# Designing a minibinder for an Arcticibacter DinB-like protein

How does a small protein grip a surface where greasy and polar chemistry lie side by side? This site on a DinB-like domain-containing protein from Arcticibacter mixes hydrophobic helix faces with hydroxyl groups, charged side chains and loops. A binder has to cover the nonpolar parts without stranding polar groups away from water. Every structure and outcome described here is a computer prediction, judged at the interface, and none is a measurement.

Target sequence: MEKTFYTIKITRENFLKLISDLSIESLNEIPAGFKNNIIWNLGHIIASQQIICYEFTGNTPLIESQQISNYRNGTKPENFINSDELEVMKSNLLSTIDRTEIDLRNDLFEAFKPKLLQFGLKLENVKDAINYVPIHDAIHLGYSLALKRMINH

Starting binder sequence: PSALEAFLEILLFFDQYFRRYFANNGGSPESREIAKKAMKKIEKLYKEMAAKGNDKAFDFDFDF

Structure prediction before any mutation:
């Protein structure tokens, strides 16, 4: 799993680089043709990883339950997110991955509730979930690149 | 740029990212299959957006 965790961290560092030159106002903007903003995509990749690794194994997520409920699949931006809230999210982006790697080594993830994803992929164990994370992160990084294009022209 | 042009950037990002990721990291057959299915879904969303025009929000929501 070491290569997978490395790829997740690199992808998430690239997400931080993407947002590093954007104002808090720009990060909250929902451009024409889109249903969400960059800050929602940031919160969503954090929440998604916590759900499929921790909730699906019967463990308490590392982040506040409100962050799960605000950013899980099917949600959208409803409130302006300020700079202090953003800094918490940026910190969580990498720290949750570092902790997940530790928790995997310590055999925290003993059970898994199997899930069938919408494109026919079945997650049967936590390693399947971890292997999915870099793909899901990359999808939302690409989506956020498109959002940035719309707000920077 | 239009929403359609911005969505093309997602497709180009995916092509480059997944080629480099799986070539360099030795991704499992299962990981490569996931990437192919994700790419096909994004291509389908692009075609749907192109058919509906640039004034519609697209629904880009993978499970989790």
């Amino acid at each position: 799993m070491e290569k997978t965790f490395y790829t997740i961290k690199i992808t998430r560092e690239n997400f931080l680089k993407l947002i590093s030159d954007l104002s808090i106002e720009s990060l909250n903007e929902i451009p024409a043709g889109f249903k969400n903003n960059i800050i929602w995509n940031l919160g969503h990749i954090i929440a998604s990883q916590q759900i499929i690794c921790y909730e699906f194994t019967g463990n308490t997520p590392l982040i506040e339950s409100q962050q799960i409920s605000n950013y899980r699949n099917g949600t959208k931006p409803e409130n302006f997110i300020n700079s202090d809230e953003l800094e918490v999210m940026k910190s969580n982006l990498l720290s949750t991955i570092d902790r997940t790697e530790i928790d995997l080594r310590n055999d925290l993830f003993e059970a898994f509730k199997p899930k069938l994803l919408q494109f026919g992929l079945k997650l049967e164990n936590v390693k399947d979930a971890i292997n999915y994370v870099p793909i899901h992160d990359a999808i939302h990084l690409g989506y956020s690149l498109a959002l940035k294009r719309m707000i920077n022209h | 740029p239009s929403a359609l042009e911005a969505f093309l950037e997602i497709l180009l990002f995916f092509d480059q990212y997944f080629r480099r990721y799986f070539a360099n990291n030795g991704g499992s057959p299962e990981s490569r299959e996931i990437a192919k299915k994700a790419m096909k879904k994004i291509e389908k969303l692009y075609k749907e957006m192109a058919a509906k025009g640039n004034d519609k929000a697209f629904d880009f929501d993978f499970d989790f």

The 64-residue binder has two helices and a C-terminal tail. Substitutions always refer to the binder, and each mutant is built on, and compared with, the best design so far.

## F18L/A38D

F18 in helix 1 rests on target I135, while A38 in helix 2 grazes target I135 and I139. What does F18L/A38D do?

It ranks worse and is dropped. The model cannot place this mutant reliably, but a carboxylate beside isoleucines would plausibly lose water without gaining a partner. The smaller leucine may also contribute.

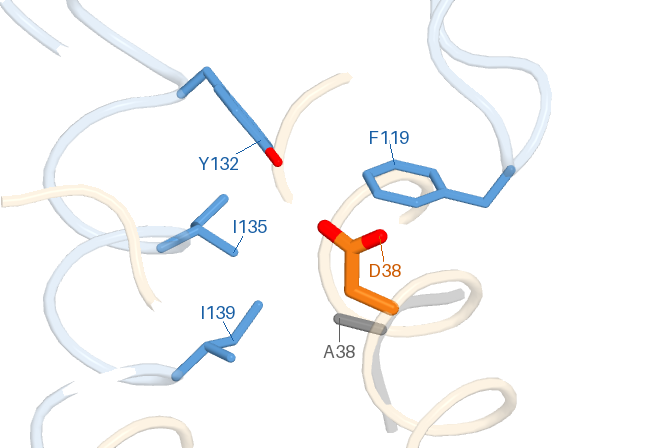
A38D near target F119, Y132, I135 and I139, with the mutant overlaid on the earlier pose; in close-ups, old side chains are gray, new ones orange and target residues blue. Each close-up shows one of several predicted models, with close polar atoms joined by dashes; a bond that most other predictions lack is treated as absent in the text.

## E9Y/F18V

E9 in helix 1 forms a salt bridge with target R149, and F18 meets target I135. How does E9Y/F18V fare?

The pair is predicted to be neutral and is not kept. Y9 lies against R149 without the salt bridge. V18 loses steady contact, but binder F14 now reaches I135, which may compensate.

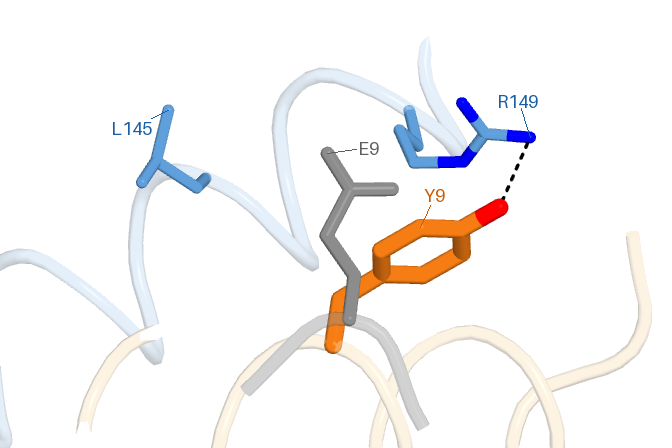
E9Y beside target L145 and R149.

## N25H/D59E

N25 in helix 1 hydrogen-bonds to target T7, and D59 in the tail pairs with target K35. What comes of N25H/D59E?

The ranking hardly moves, so the starting design stays. Histidine can still hydrogen-bond and glutamate keeps the charge, but the pose is too uncertain to say whether either interaction survives.

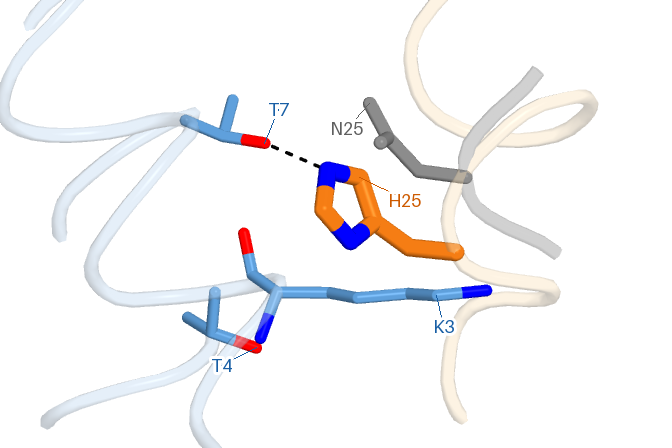
N25H near target K3, T4 and T7.

## A6G/E9K

In helix 1, A6 nestles against target A146 and M150, and E9 pairs with target R149. What is the effect of A6G/E9K?

It is predicted to diminish binding and is discarded. No dependable pose emerges, and either substitution could be responsible: glycine removes a methyl group and tends to loosen helices, while lysine brings a positive charge toward arginine.

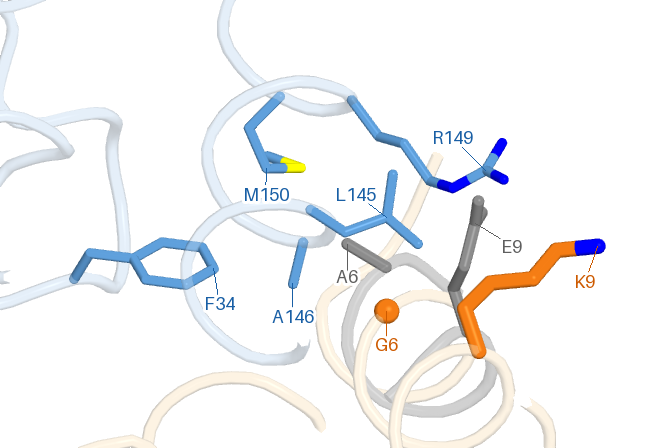
A6G/E9K with target F34, L145, A146, R149 and M150.

## P1Y/S31V

The N-terminal P1 touches target R149 and H153, and S31 in helix 2 skims target N131 and I135. How does P1Y/S31V compare?

It ranks about level and is left behind. Y1 adds contact with M150, and V31 sits more closely on N131 and I135. The extra contact does not show up in the outcome.

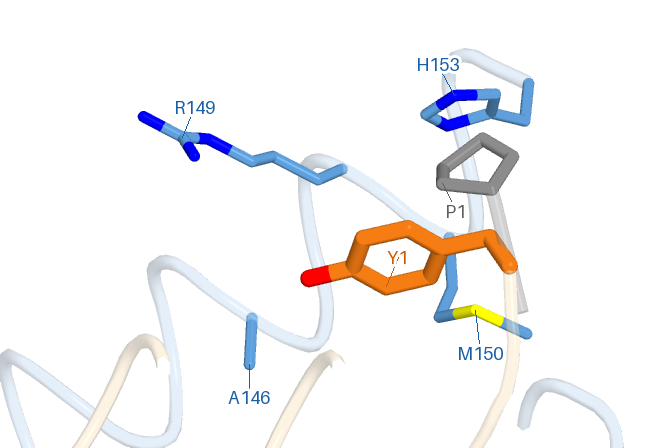
P1Y near target A146, R149, M150 and H153.

## K41H/M49E

In helix 2, K41 brushes target Q118, while M49 has no lasting contact with the target. What happens with K41H/M49E?

The prediction is essentially unchanged, and neither is retained. H41 leans on target F119, and E49 stays clear. Binder F14, I34 and I42 gain contacts, while P1, A6 and F58 lose some, so gains and losses may cancel.

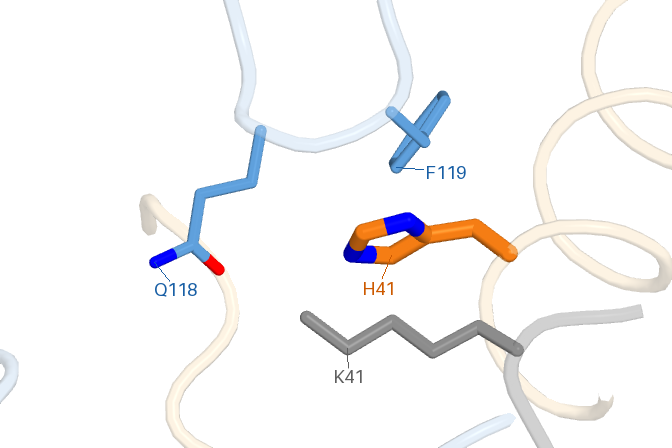
K41H beside target Q118 and F119.

## A3L/E9D

A3 in helix 1 lightly touches target A32, G33, F34 and M150, and E9 bridges to target R149. Where does A3L/E9D rank?

It ties, roughly, with the starting design, which stands. Leucine adds bulk and aspartate shortens the acid's reach, but the modelled placement is too doubtful to show what either does.

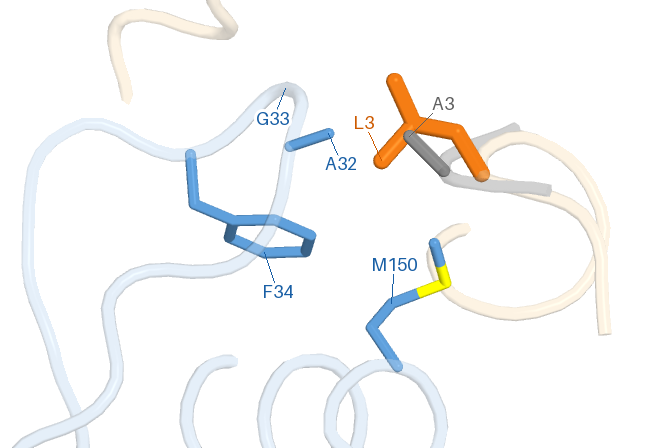
A3L near target A32, G33, F34 and M150.

## E9D/A57Q

E9 pairs with target R149, and A57 in the tail sits against target K35. What does the model make of E9D/A57Q?

This mutant is also predicted to be neutral and is set aside. Its pose is unresolved too, although the repeated result suggests that a shorter acid at position 9 is tolerated.

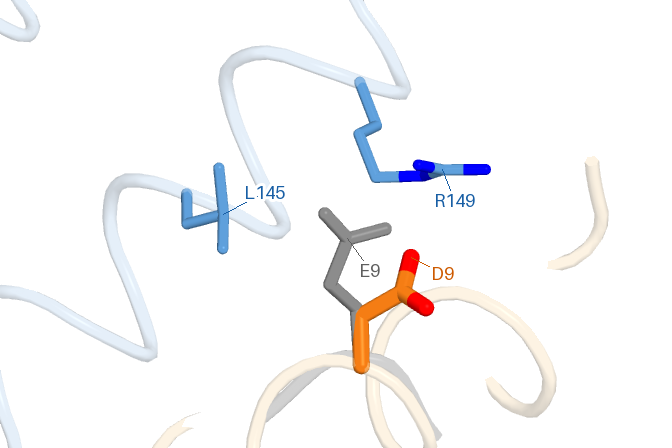
E9D beside target L145 and R149.

## I10E/Y21E

In helix 1, I10 lies over target G142, Y143 and A146, and Y21 rests on target T7. How does I10E/Y21E perform?

It is less likely to bind, by the model, and is rejected. There is no trustworthy pose to inspect. Glycine and alanine leave a shallow nonpolar surface that should suit isoleucine better than glutamate, though the acid at position 21 may also cost something.

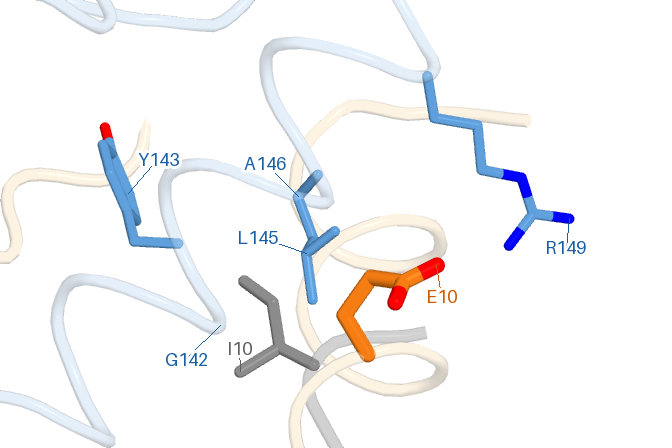
I10E with target G142, Y143, L145, A146 and R149.

## F7H/F18I

F7 in helix 1 makes no consistent contact with the target, while F18 meets target I135. What follows from F7H/F18I?

It ranks better and becomes the best design so far. H7 settles against target F34. I18 only grazes I135, which binder F14 now contacts, and binder F58 loses its backbone hydrogen bond to target G33. The new ring contact may help, but neither substitution is tested alone.

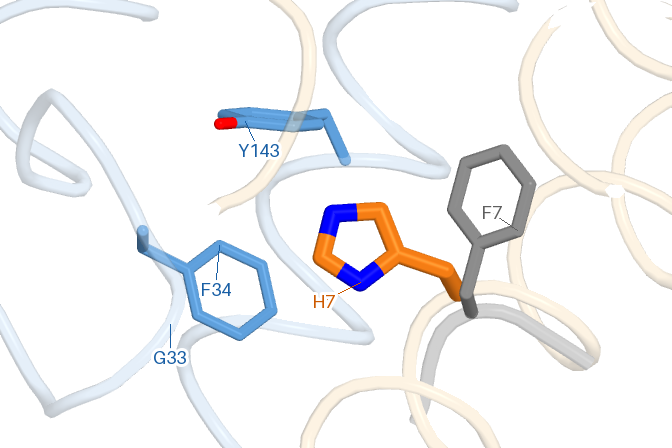
F7H near target G33, F34 and Y143.

## G27F/F64V

G27, between the helices, has no stable target contact. The terminal F64 sits among target I51, I52, F56 and L117, with a backbone hydrogen bond to target H136. What does G27F/F64V bring?

It ranks far worse and is abandoned, with no reliable pose. Phenylalanine may strain a turn that relies on glycine's flexibility, and valine may underfill the pocket in this setting. The two effects cannot be separated.

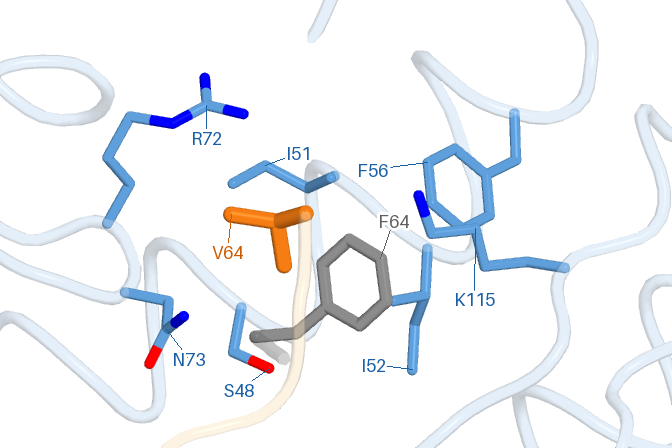
F64V, overlaid on the earlier pose, with target S48, I51, I52, F56, R72, N73 and K115.

## K56E/D59E

In the tail of the best design so far, K56 just reaches target G33 and D59 only skims target K35. How does K56E/D59E turn out?

It is predicted to be neutral and is not adopted. Both glutamates stay marginal, with E59 also brushing target T75, which may explain why they matter little. Elsewhere, binder Y17 gains a hydrogen bond to the target P134 backbone and binder A57 meets G33.

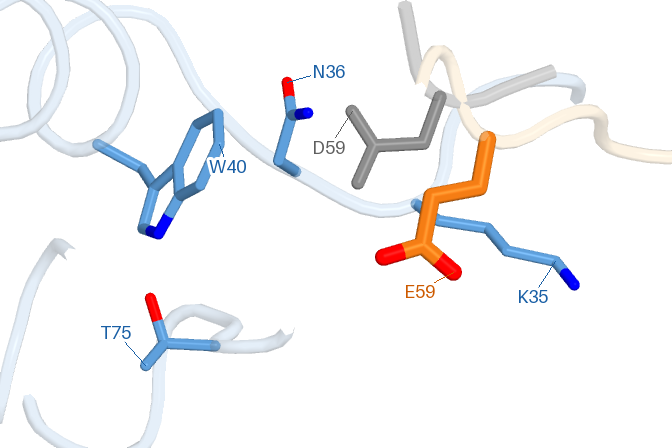
D59E near target K35, N36, W40 and T75.

## F13L/Y21D

In helix 1, F13 covers target A138, L141, G142 and L145, and Y21 touches target T7. What is the verdict on F13L/Y21D?

The pair is predicted to be strongly deleterious and goes no further. With the pose uncertain, the cause can only be inferred. Leucine may cover this broad patch less well than a ring, and both mutants with an acid at position 21 have lost ground.

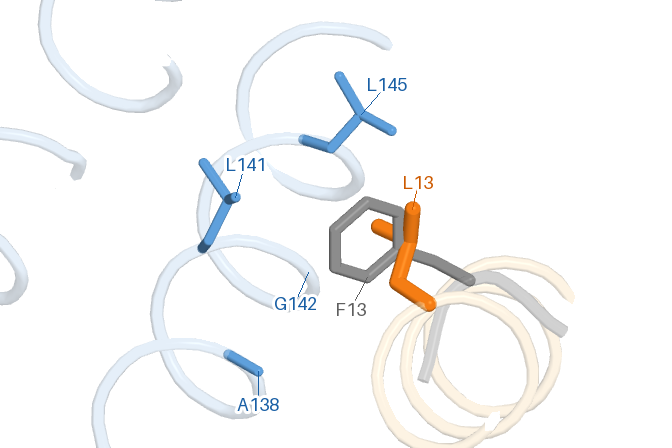
F13L with target A138, L141, G142 and L145.

## K41E/F62L/F64V

K41 now rests on target F119. In the tail, F62 contacts target F119 and I139, and F64 occupies the pocket around target I52. What results from K41E/F62L/F64V?

This mutant ranks worse and is dropped. E41 stays on F119, which binder A38 also reaches, while L62 leaves I139 and lies against target Q118, F119 and H140. V64 touches target I52, L117 and Y132 and hydrogen-bonds through its backbone to target H44 and S48, but misses I51 and F56. Binder D61 loses a hydrogen bond to target N73. Shrinking both rings may leave the tail less well seated.

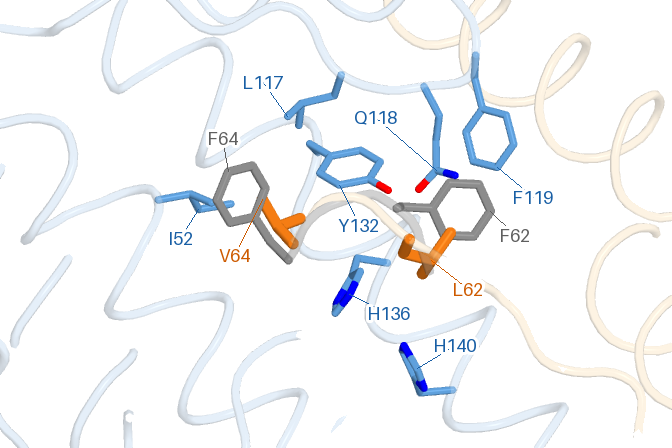
F64V/F62L with target I52, L117, Q118, F119, Y132, H136 and H140.

## I34M/D63G/F64V

I34 in helix 2 contacts target L121, Y132 and I135. D63 touches target Q118 and hydrogen-bonds to its backbone, and F64 sits in its hydrophobic pocket. How does I34M/D63G/F64V rank?

It ranks far better, and all three substitutions are carried forward. M34 keeps the old contacts and extends to target D128 and N131. G63 gives up Q118, while V64 meets target I51, I52 and F56 and forms a backbone-to-backbone hydrogen bond with target N73. Binder K37 gains a hydrogen bond to the target G120 backbone, and binder D61 loses one to Q118.

F64V also appears in two mutants that rank worse, so its value probably depends on its companions. Glycine may let the tail bend to seat the valine, though methionine could account for much of the gain.

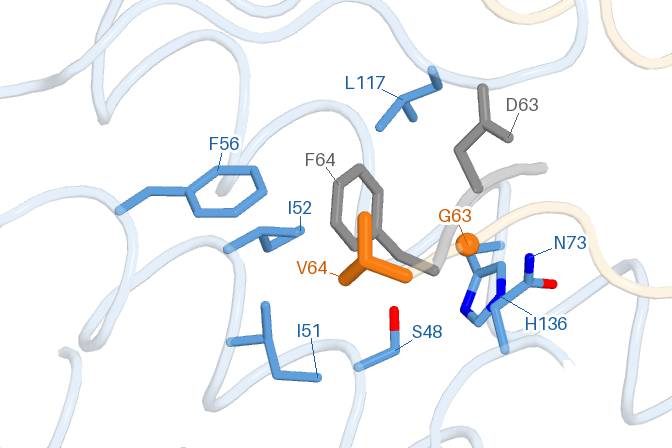
F64V/D63G with target S48, I51, I52, F56, N73, L117 and H136.

## Y21Q/E30K

Y21 lies against target T7 and P134, while E30 in helix 2 has no regular partner on the target. What does Y21Q/E30K do?

It is predicted to boost binding and is kept. Q21 still touches T7 and hydrogen-bonds to target T11 and the P134 backbone. Its amide can donate to a backbone carbonyl, which the acids tried here cannot. K30 forms salt bridges with target E124 and D128, replacing a like charge with an opposite one. Either change could drive the gain.

Binder Y17 also gains a hydrogen bond to target N14 and contact with L141, and binder A35 reaches I135. Binder F13 and M34 slip off A138 and N131, respectively.

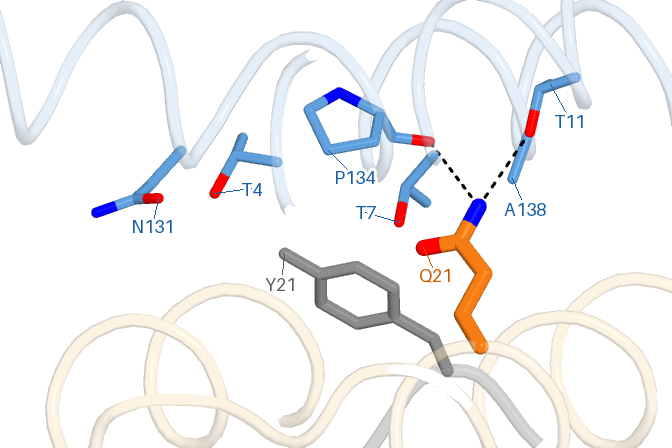
Y21Q with target T4, T7, T11, N131, P134 and A138.

## The resulting design

Which design comes out best overall? It is the one carrying F7H/I34M/D63G/F64V together with F18I/Y21Q/E30K. It ranks far better than the start, and its predicted interface is confident.

Final binder sequence: PSALEAHLEILLFFDQYIRRQFANNGGSPKSREMAKKAMKKIEKLYKEMAAKGNDKAFDFDFGV

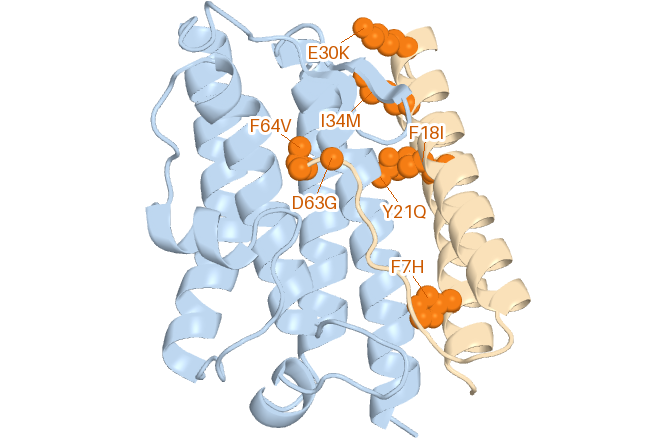
The final complex, with the target pale blue, the binder pale orange and side chains that differ from the start as orange spheres.

## What does this target want from a binder?

The predictions favor a nonpolar face along the target helix running from I135 to M150, supplied by binder A6, I10, F13 and F14. Binder M34 extends this coverage to target L121 and Y132, and H7 meets target F34. In the tail, aromatic F60 and F62 cover target I139, Y143 and F119, while V64 follows a flexible G63 into the pocket at target I52 and F56.

Around that core, the predictions favor matched polar groups: binder Y17, Q21 and N25 hydrogen-bonding to target T7, T11 and N14, and a positive charge at position 30 facing target E124 and D128. Position 9 appears to accept either acid or tyrosine beside target R149.

They argue against acids at binder positions 10, 21 and 38, a smaller side chain at 13, bulk at 27, glycine at 6 together with lysine at 9, and shrinking both 62 and 64. Because every mutant combines substitutions, these preferences are inferences about combinations rather than verdicts on single residues.